# A nanobody on the surface of OB1501

The surface in question belonged to OB1501, a putative regulatory protein from bacteria. The nanobody covered a patch of isoleucine-rich strands, the helices beside them and a loop bearing aspartates, so it faced both greasy and charged chemistry.

Here is the target: MNLSLINIGFGNVVSANRIISIVSPESAPIKRIITVARDNNKLVDATYGRRTRAVIITDSDHVVLSAVQPETVGQRVISNDEISDE

And here is the starting nanobody: EVQLVESGGGVVQPGGSLRLSCAASGFTFFLSVIAWYRQAAGIERELIASINPAESTSYVDSVKGRFTISRDNSENTMYLQMNSLRAEDTGLYYCARRYLKGNRAGYWGQGTLVTVSS

Numbering runs sequentially along each chain, without an antibody scheme. The structures and the changes in binding were all computed, and none was confirmed by measurement. A script chose the replacements, and each variant was compared with its parent, the best design up to that point.

## The central strands and their borders

Variant S32Y/P53M/R97I gave a large gain in predicted affinity. In CDR1, the binder's S32 had only grazed target I20. Tyrosine lay against target I20 and D59, and hydrogen-bonded to the backbone of D59 and D61 and to the D61 side chain. In CDR2, P53 had rested on target S21 and I57, whereas methionine met S21 and I33. In CDR3, R97 had skimmed target I20 and D59, and isoleucine skimmed only I20.

Binder T28, L31 and A54 each lost some packing. The longer side chains at 32 and 53 plausibly more than made up for that, although this variant alone could not divide the credit. All three replacements were carried forward.

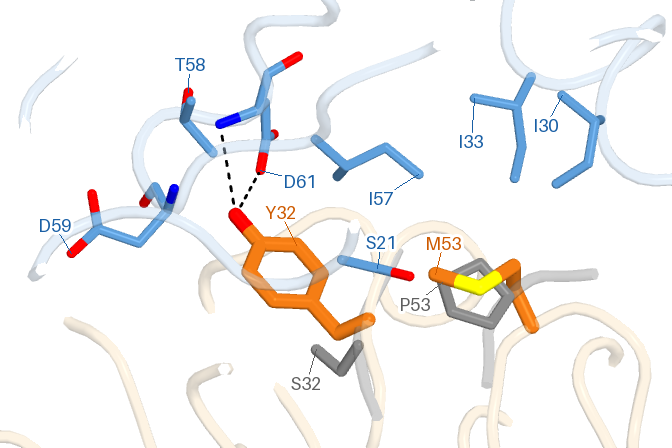
P53M and S32Y near target S21, I33, I57, D59 and D61, with old side chains gray, new ones orange and target residues blue. The close-ups each come from a single predicted structure, whose polar contacts are dashed; only those that persist from model to model count as bonds in the text.

Variant L31F/Y99F/K101L, modelled against the target, showed about the same affinity. In CDR1, L31 had contacted target I33 and D61, and phenylalanine added V36, A37, I57 and V63. In CDR3, F99 kept the tyrosine's packing against target R18, I20 and D59 but lacked the hydroxyl to bond with D59, which bonded to binder Y107 instead. L101 kept target A16 and exchanged V77 for N17 and D81. Gains and losses may have cancelled, and the parent stayed.

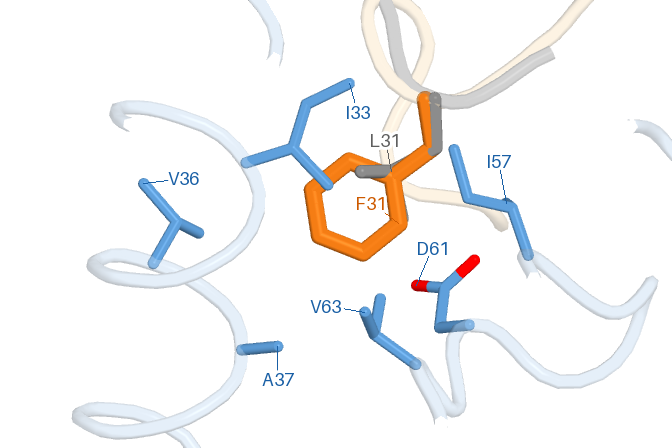
L31F among target I33, V36, A37, I57, D61 and V63.

Next to the parent, the K101A variant was predicted to bind about equally well. The lysine had leaned on target A16 and V77 and hydrogen-bonded to the V77 backbone. Alanine hardly reached either, while binder M53 picked up target I57. The lysine's contacts thus seemed to add little, perhaps because they came at the price of ordering a flexible chain. The replacement was not kept.

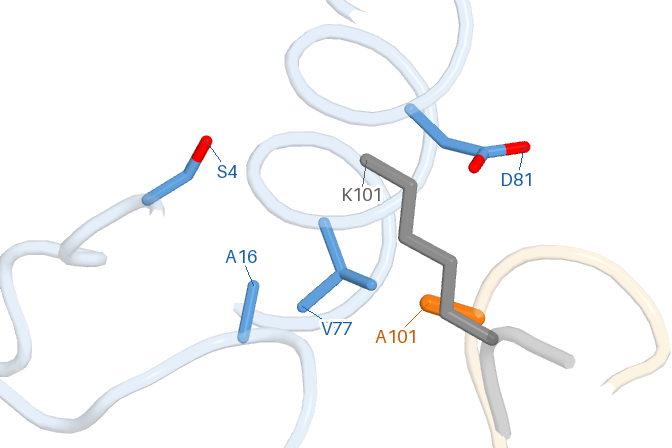
K101A beside target S4, A16, V77 and D81.

The Y32H variant probably bound far less strongly, going by the prediction. It could not be placed reliably on the target, so there were no new contacts to read. Histidine is aromatic but shorter than tyrosine, and presumably could not both cover target I20 and reach the hydrogen-bonding groups of D59 and D61.

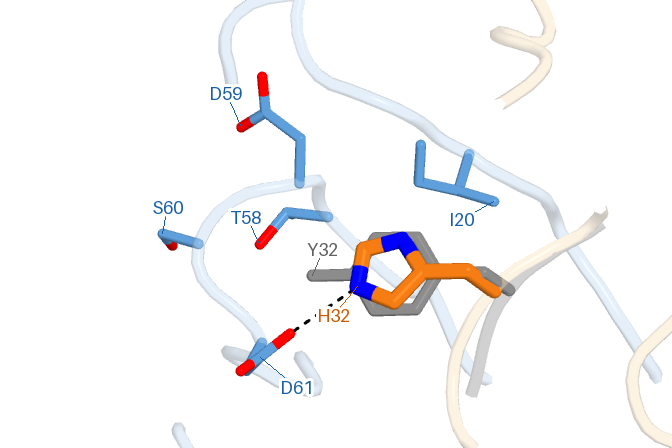
Y32H beside target I20 and the stretch from T58 to D61.

## The CDR2 and CDR3 flanks

Variant A54E brought a gain in predicted affinity. In CDR2, alanine had only brushed target P29. Glutamate hydrogen-bonded to target S27 and settled against P29 and I30, near the start of a helix. Its length likely let the carbon chain cover nonpolar surface while the carboxylate reached the serine. This variant became the parent.

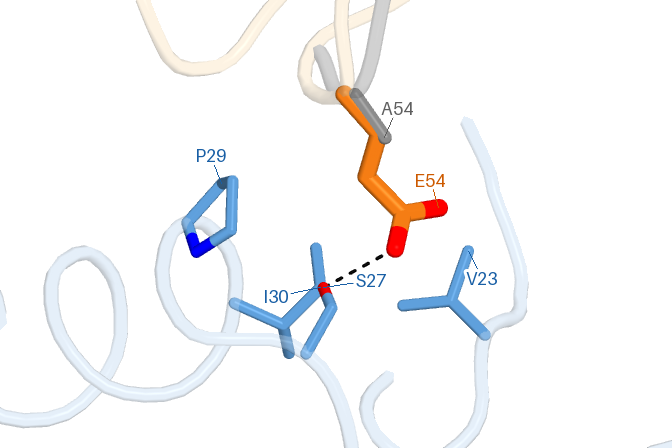
A54E with target V23, S27, P29 and I30.

Variant K101N, assessed against the target, showed a loss in computed affinity. In this parent, the lysine bonded to target S4 and lay along A16, V77 and N80. Asparagine traded those contacts for a hydrogen bond to target D81, and binder L100 gained a backbone bond to target I20. Since alanine had been tolerated in the previous parent, lost packing alone was a poor explanation. A short polar amide may have been less welcome near this nonpolar patch.

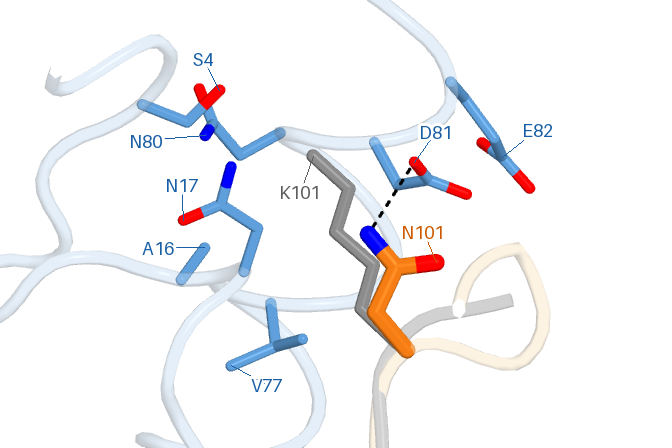
K101N among target S4, A16, V77, N80 and D81.

Compared with the parent, the M53P variant was expected to bind worse. Methionine had spanned target S21, I33 and I57, while the restored proline made only glancing contact with P29 and I33. This reversal isolated one of the earlier replacements, and suggested that a long, flexible, nonpolar side chain suited the space between strands and helix.

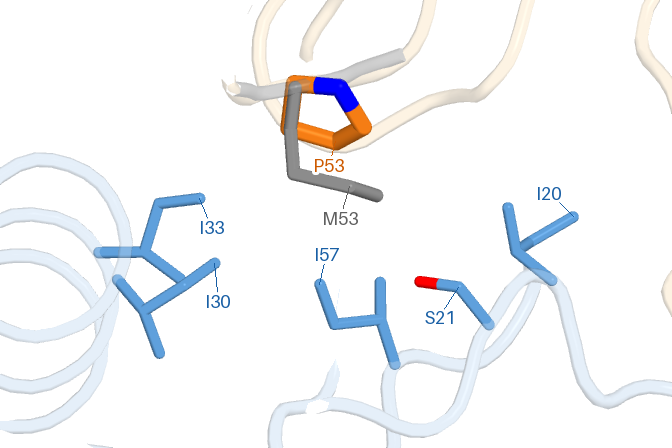
M53P near target I20, S21, I30, I33 and I57.

The N52D variant was predicted to bind much less strongly. Neither asparagine nor aspartate held a lasting contact with the target from this CDR2 position. Binder E54 lost its packing against target P29, and binder R104 gained some against target N17, shifts that hardly explained so large an effect. Possibly a new negative charge so near E54 disturbed the loop.

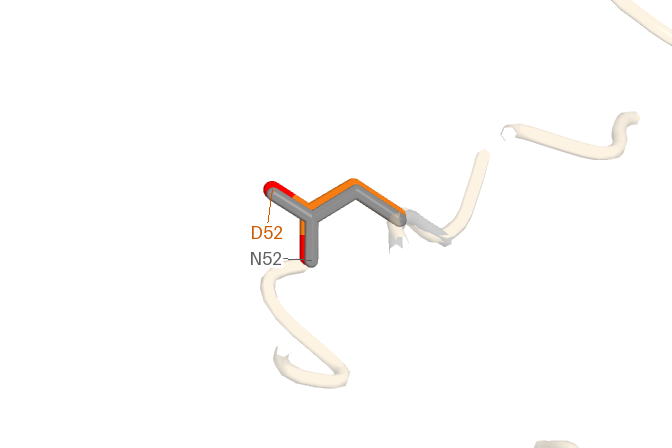
N52D, with no target residue close enough to be drawn.

## Around the aspartate loop

Variant Y32K produced a loss in predicted affinity. Lysine still covered target I20 and formed a salt bridge with D61, but gave up the tyrosine's packing against D59 and its bonds to the loop backbone. Binder L31 gained target I57, while binder T28 lost a backbone bond to D61 and binder E54 slipped off P29. Complementary charge apparently could not replace the fit of the ring and hydroxyl.

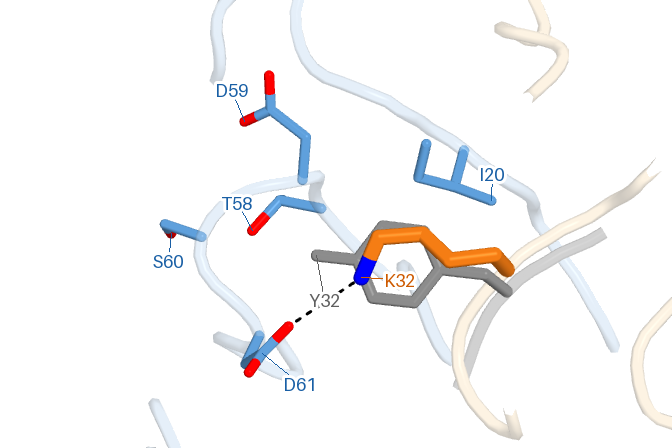
Y32K facing target I20, D59, S60 and D61.

Variant Y32I, modelled with the target, showed a large loss in affinity. No dependable binding arrangement emerged. Isoleucine might seem a natural partner for target I20, but it is short, branched and unable to offer the side-chain hydrogen bonds that tyrosine had made to D59 and D61.

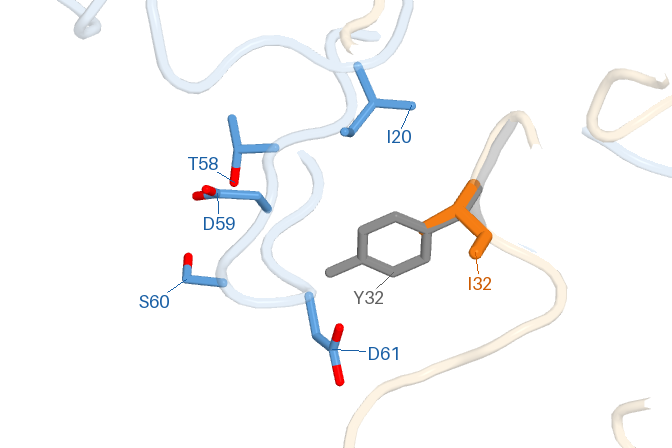
Y32I laid onto the parent's pose, near target I20, D59 and D61.

Beside the parent, the Y107K variant bound about as well in the prediction. This CDR3 tyrosine had only skirted target D59, and lysine found no stable partner. Binder K101 gained a hydrogen bond to target N17 and a salt bridge to D81, while binder R104 lost its bond to the N17 backbone. The position looked peripheral, and the parent was retained.

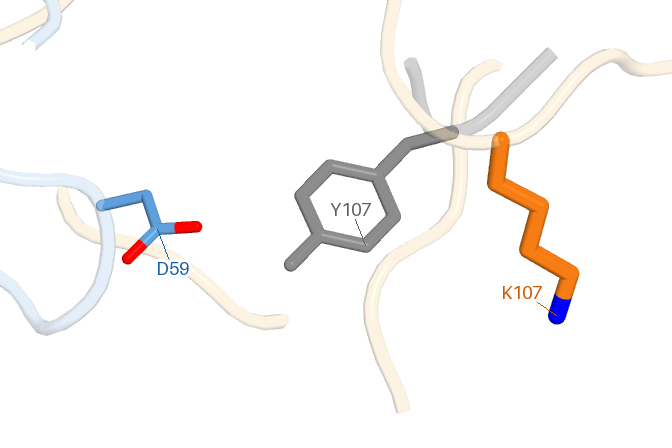
Y107K with target D59.

## From the helix edge across the binding face

The E54H variant probably bound far more weakly, according to the model. Glutamate had engaged target S27, P29 and I30, but with histidine the complex was too uncertain to interpret. Alanine had managed with little contact here, so the bulk or shape of the ring may have added a penalty of its own.

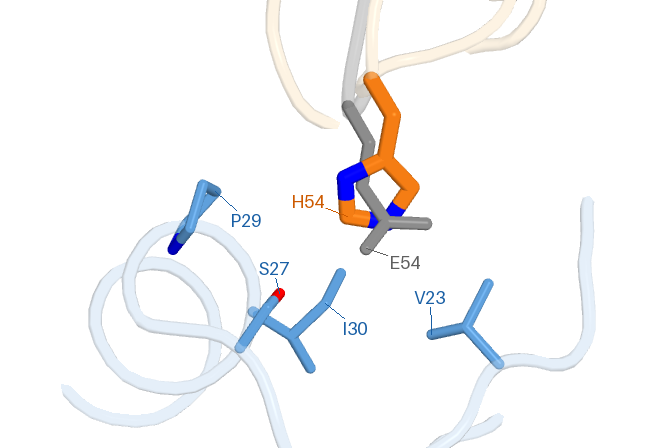
E54H beside target V23, S27, P29 and I30.

Variant T28Y led to a large drop in predicted affinity. This CDR1 threonine had hydrogen-bonded to target D61 through both its backbone and its side chain. The tyrosine variant had no trustworthy placement. A small hydroxyl-bearing residue likely suited that close approach, whereas a ring would carry the hydroxyl much farther out.

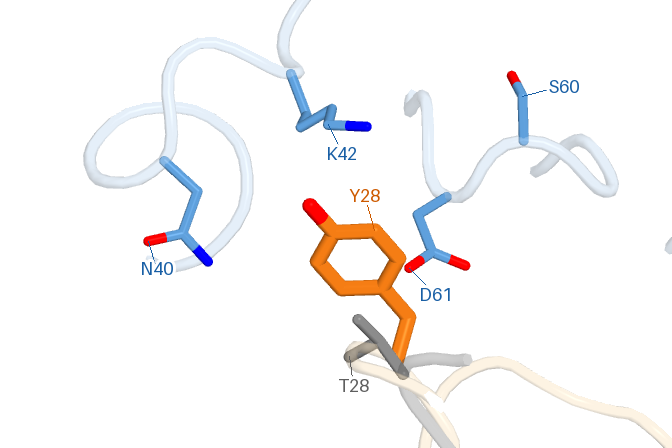
T28Y laid onto the parent's pose, with target N40, K42, S60 and D61.

Variant M53P/I97R/K101A, evaluated against the target, showed a large loss in computed affinity. It removed the methionine that met target S21, I33 and I57 and the lysine near A16 and V77, and put arginine back at the fringe of I20. No convincing complex resulted. M53P alone had cost less and K101A had earlier been neutral, so either I97R or the combination may have deepened the loss.

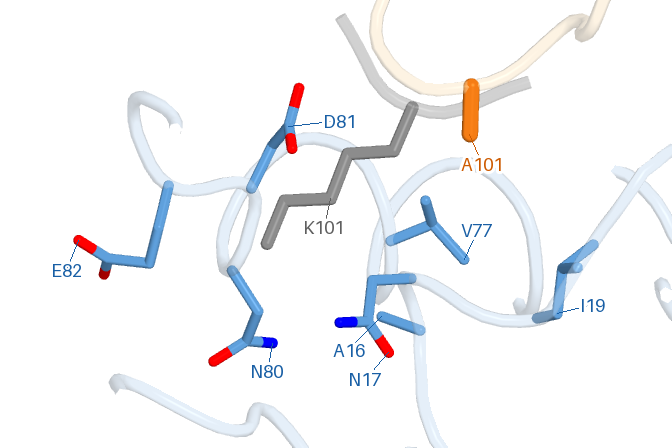
The K101A replacement of this variant, near target A16, N17, V77, N80 and D81.

Relative to the parent, the Y32P variant was predicted to bind far worse. Its position on the target was unresolved. Proline had neither the reach nor the hydroxyl for the tyrosine's contacts with target I20, D59 and D61, and its constrained backbone may also have reshaped CDR1.

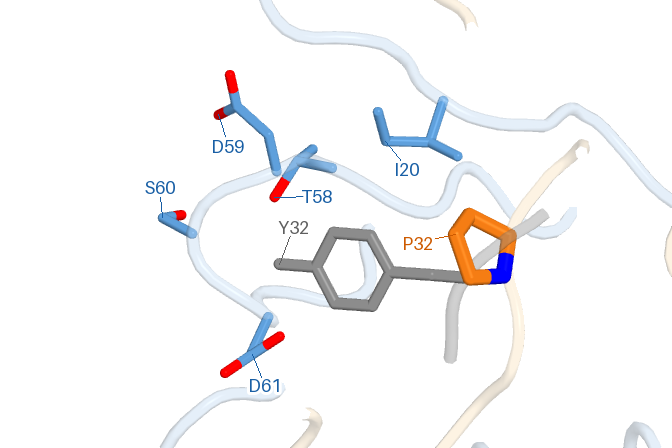
Y32P near target I20, T58, D59, S60 and D61.

The L31N variant was expected to bind much less strongly. Leucine had nestled against target I33 and D61, and the asparagine variant yielded no reliable geometry. These side chains are similar in size, which pointed to polarity: an amide would be costly to bury against isoleucine. Nonpolar phenylalanine had been tolerated here, though alongside other replacements.

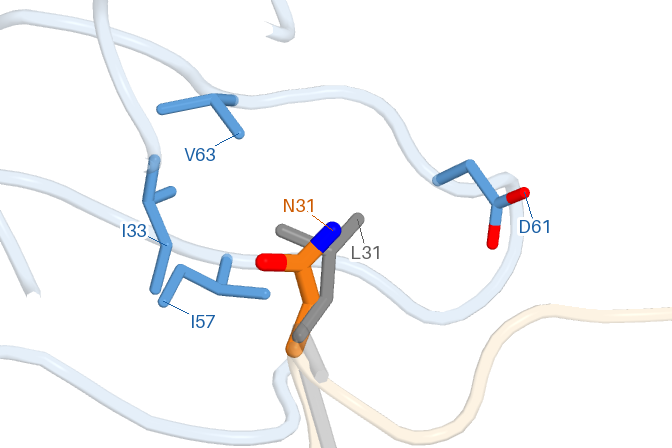
L31N laid onto the parent's pose, among target I33, I57, D61 and V63.

Variant Y32R/E54Y/R98L gave a steep fall in predicted affinity. It replaced the tyrosine at the target's aspartate loop, the glutamate at target S27, and a CDR3 arginine that lightly touched target I20. The model could not settle on a complex. Single replacements at binder positions 32 and 54 had already been costly, but the share of each change here remained unknown.

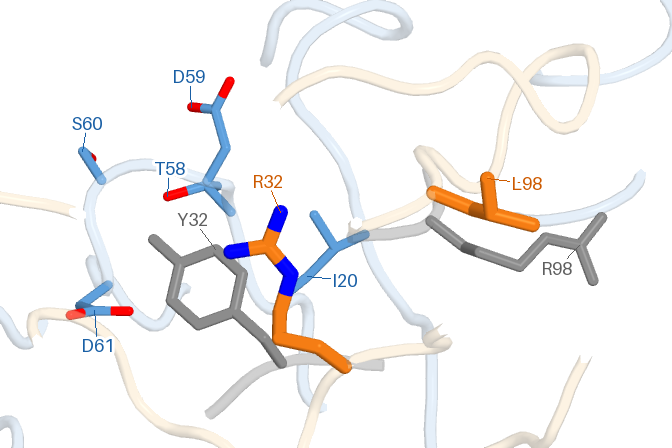
Y32R and R98L beside target I20, D59, S60 and D61.

Variant Y32D/Y99N/R104T, set against the target, showed a large loss in modelled affinity. In the parent, both tyrosines had contacted target I20 and D59, and R104 had bonded to the backbone of target N17. The variant gave no credible arrangement. Losing both rings and bringing an aspartate toward an acidic loop were plausible causes, though neither was isolated.

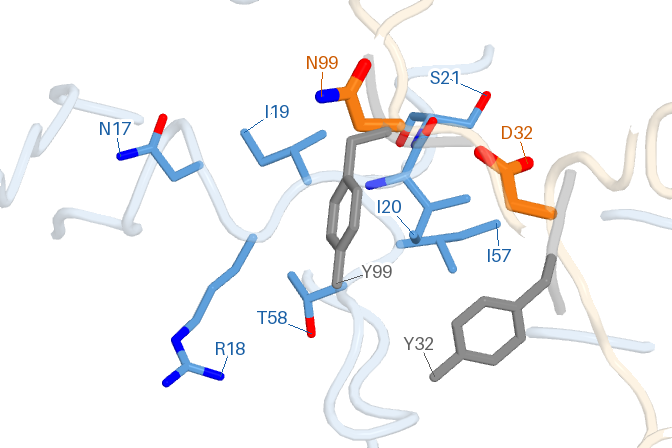
Y99N and Y32D laid onto the parent's pose, near target R18, I20, I57 and T58.

## The whole interface

The best design carried S32Y/P53M/A54E/R97I. It was predicted to bind far better than the starting nanobody, and its interface was modelled with confidence.

Here is its sequence: EVQLVESGGGVVQPGGSLRLSCAASGFTFFLYVIAWYRQAAGIERELIASINMEESTSYVDSVKGRFTISRDNSENTMYLQMNSLRAEDTGLYYCAIRYLKGNRAGYWGQGTLVTVSS

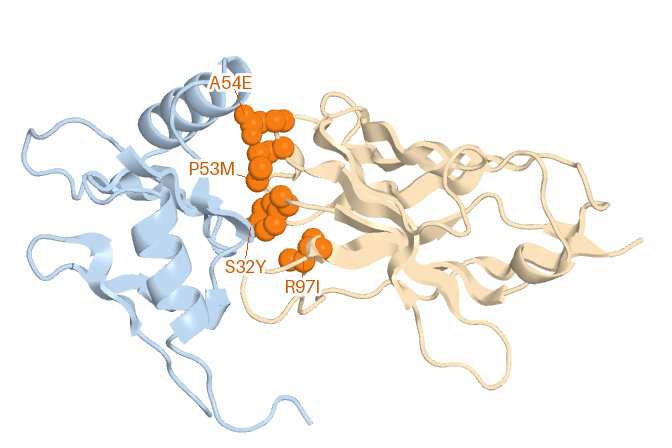
The final complex, with the target pale blue, the binder pale orange and side chains that differ from the start as orange spheres.

So what did this target want from a binder? Most clearly, the predictions favored tyrosine at binder position 32, where it covered target I20 and hydrogen-bonded to the aspartate loop. Around it they favored a small polar threonine at 28 for target D61, a nonpolar residue at 31 for target I33, methionine at 53 between strands and helix, and glutamate at 54 reaching target S27.

In CDR3, binder Y99 lay against target R18, I20 and D59, and binder L100 paired its backbone with target I19, although neither was varied alone. Binder position 107 accepted lysine, and position 101 accepted alanine but fared worse with asparagine.

The predictions argued against trading the binder's Y32 for charge or hydrophobicity alone, and against tyrosine at 28, a polar amide at 31, proline at 53 or histidine at 54. They also favored keeping asparagine over aspartate at 52, even though that residue made no steady contact with the target.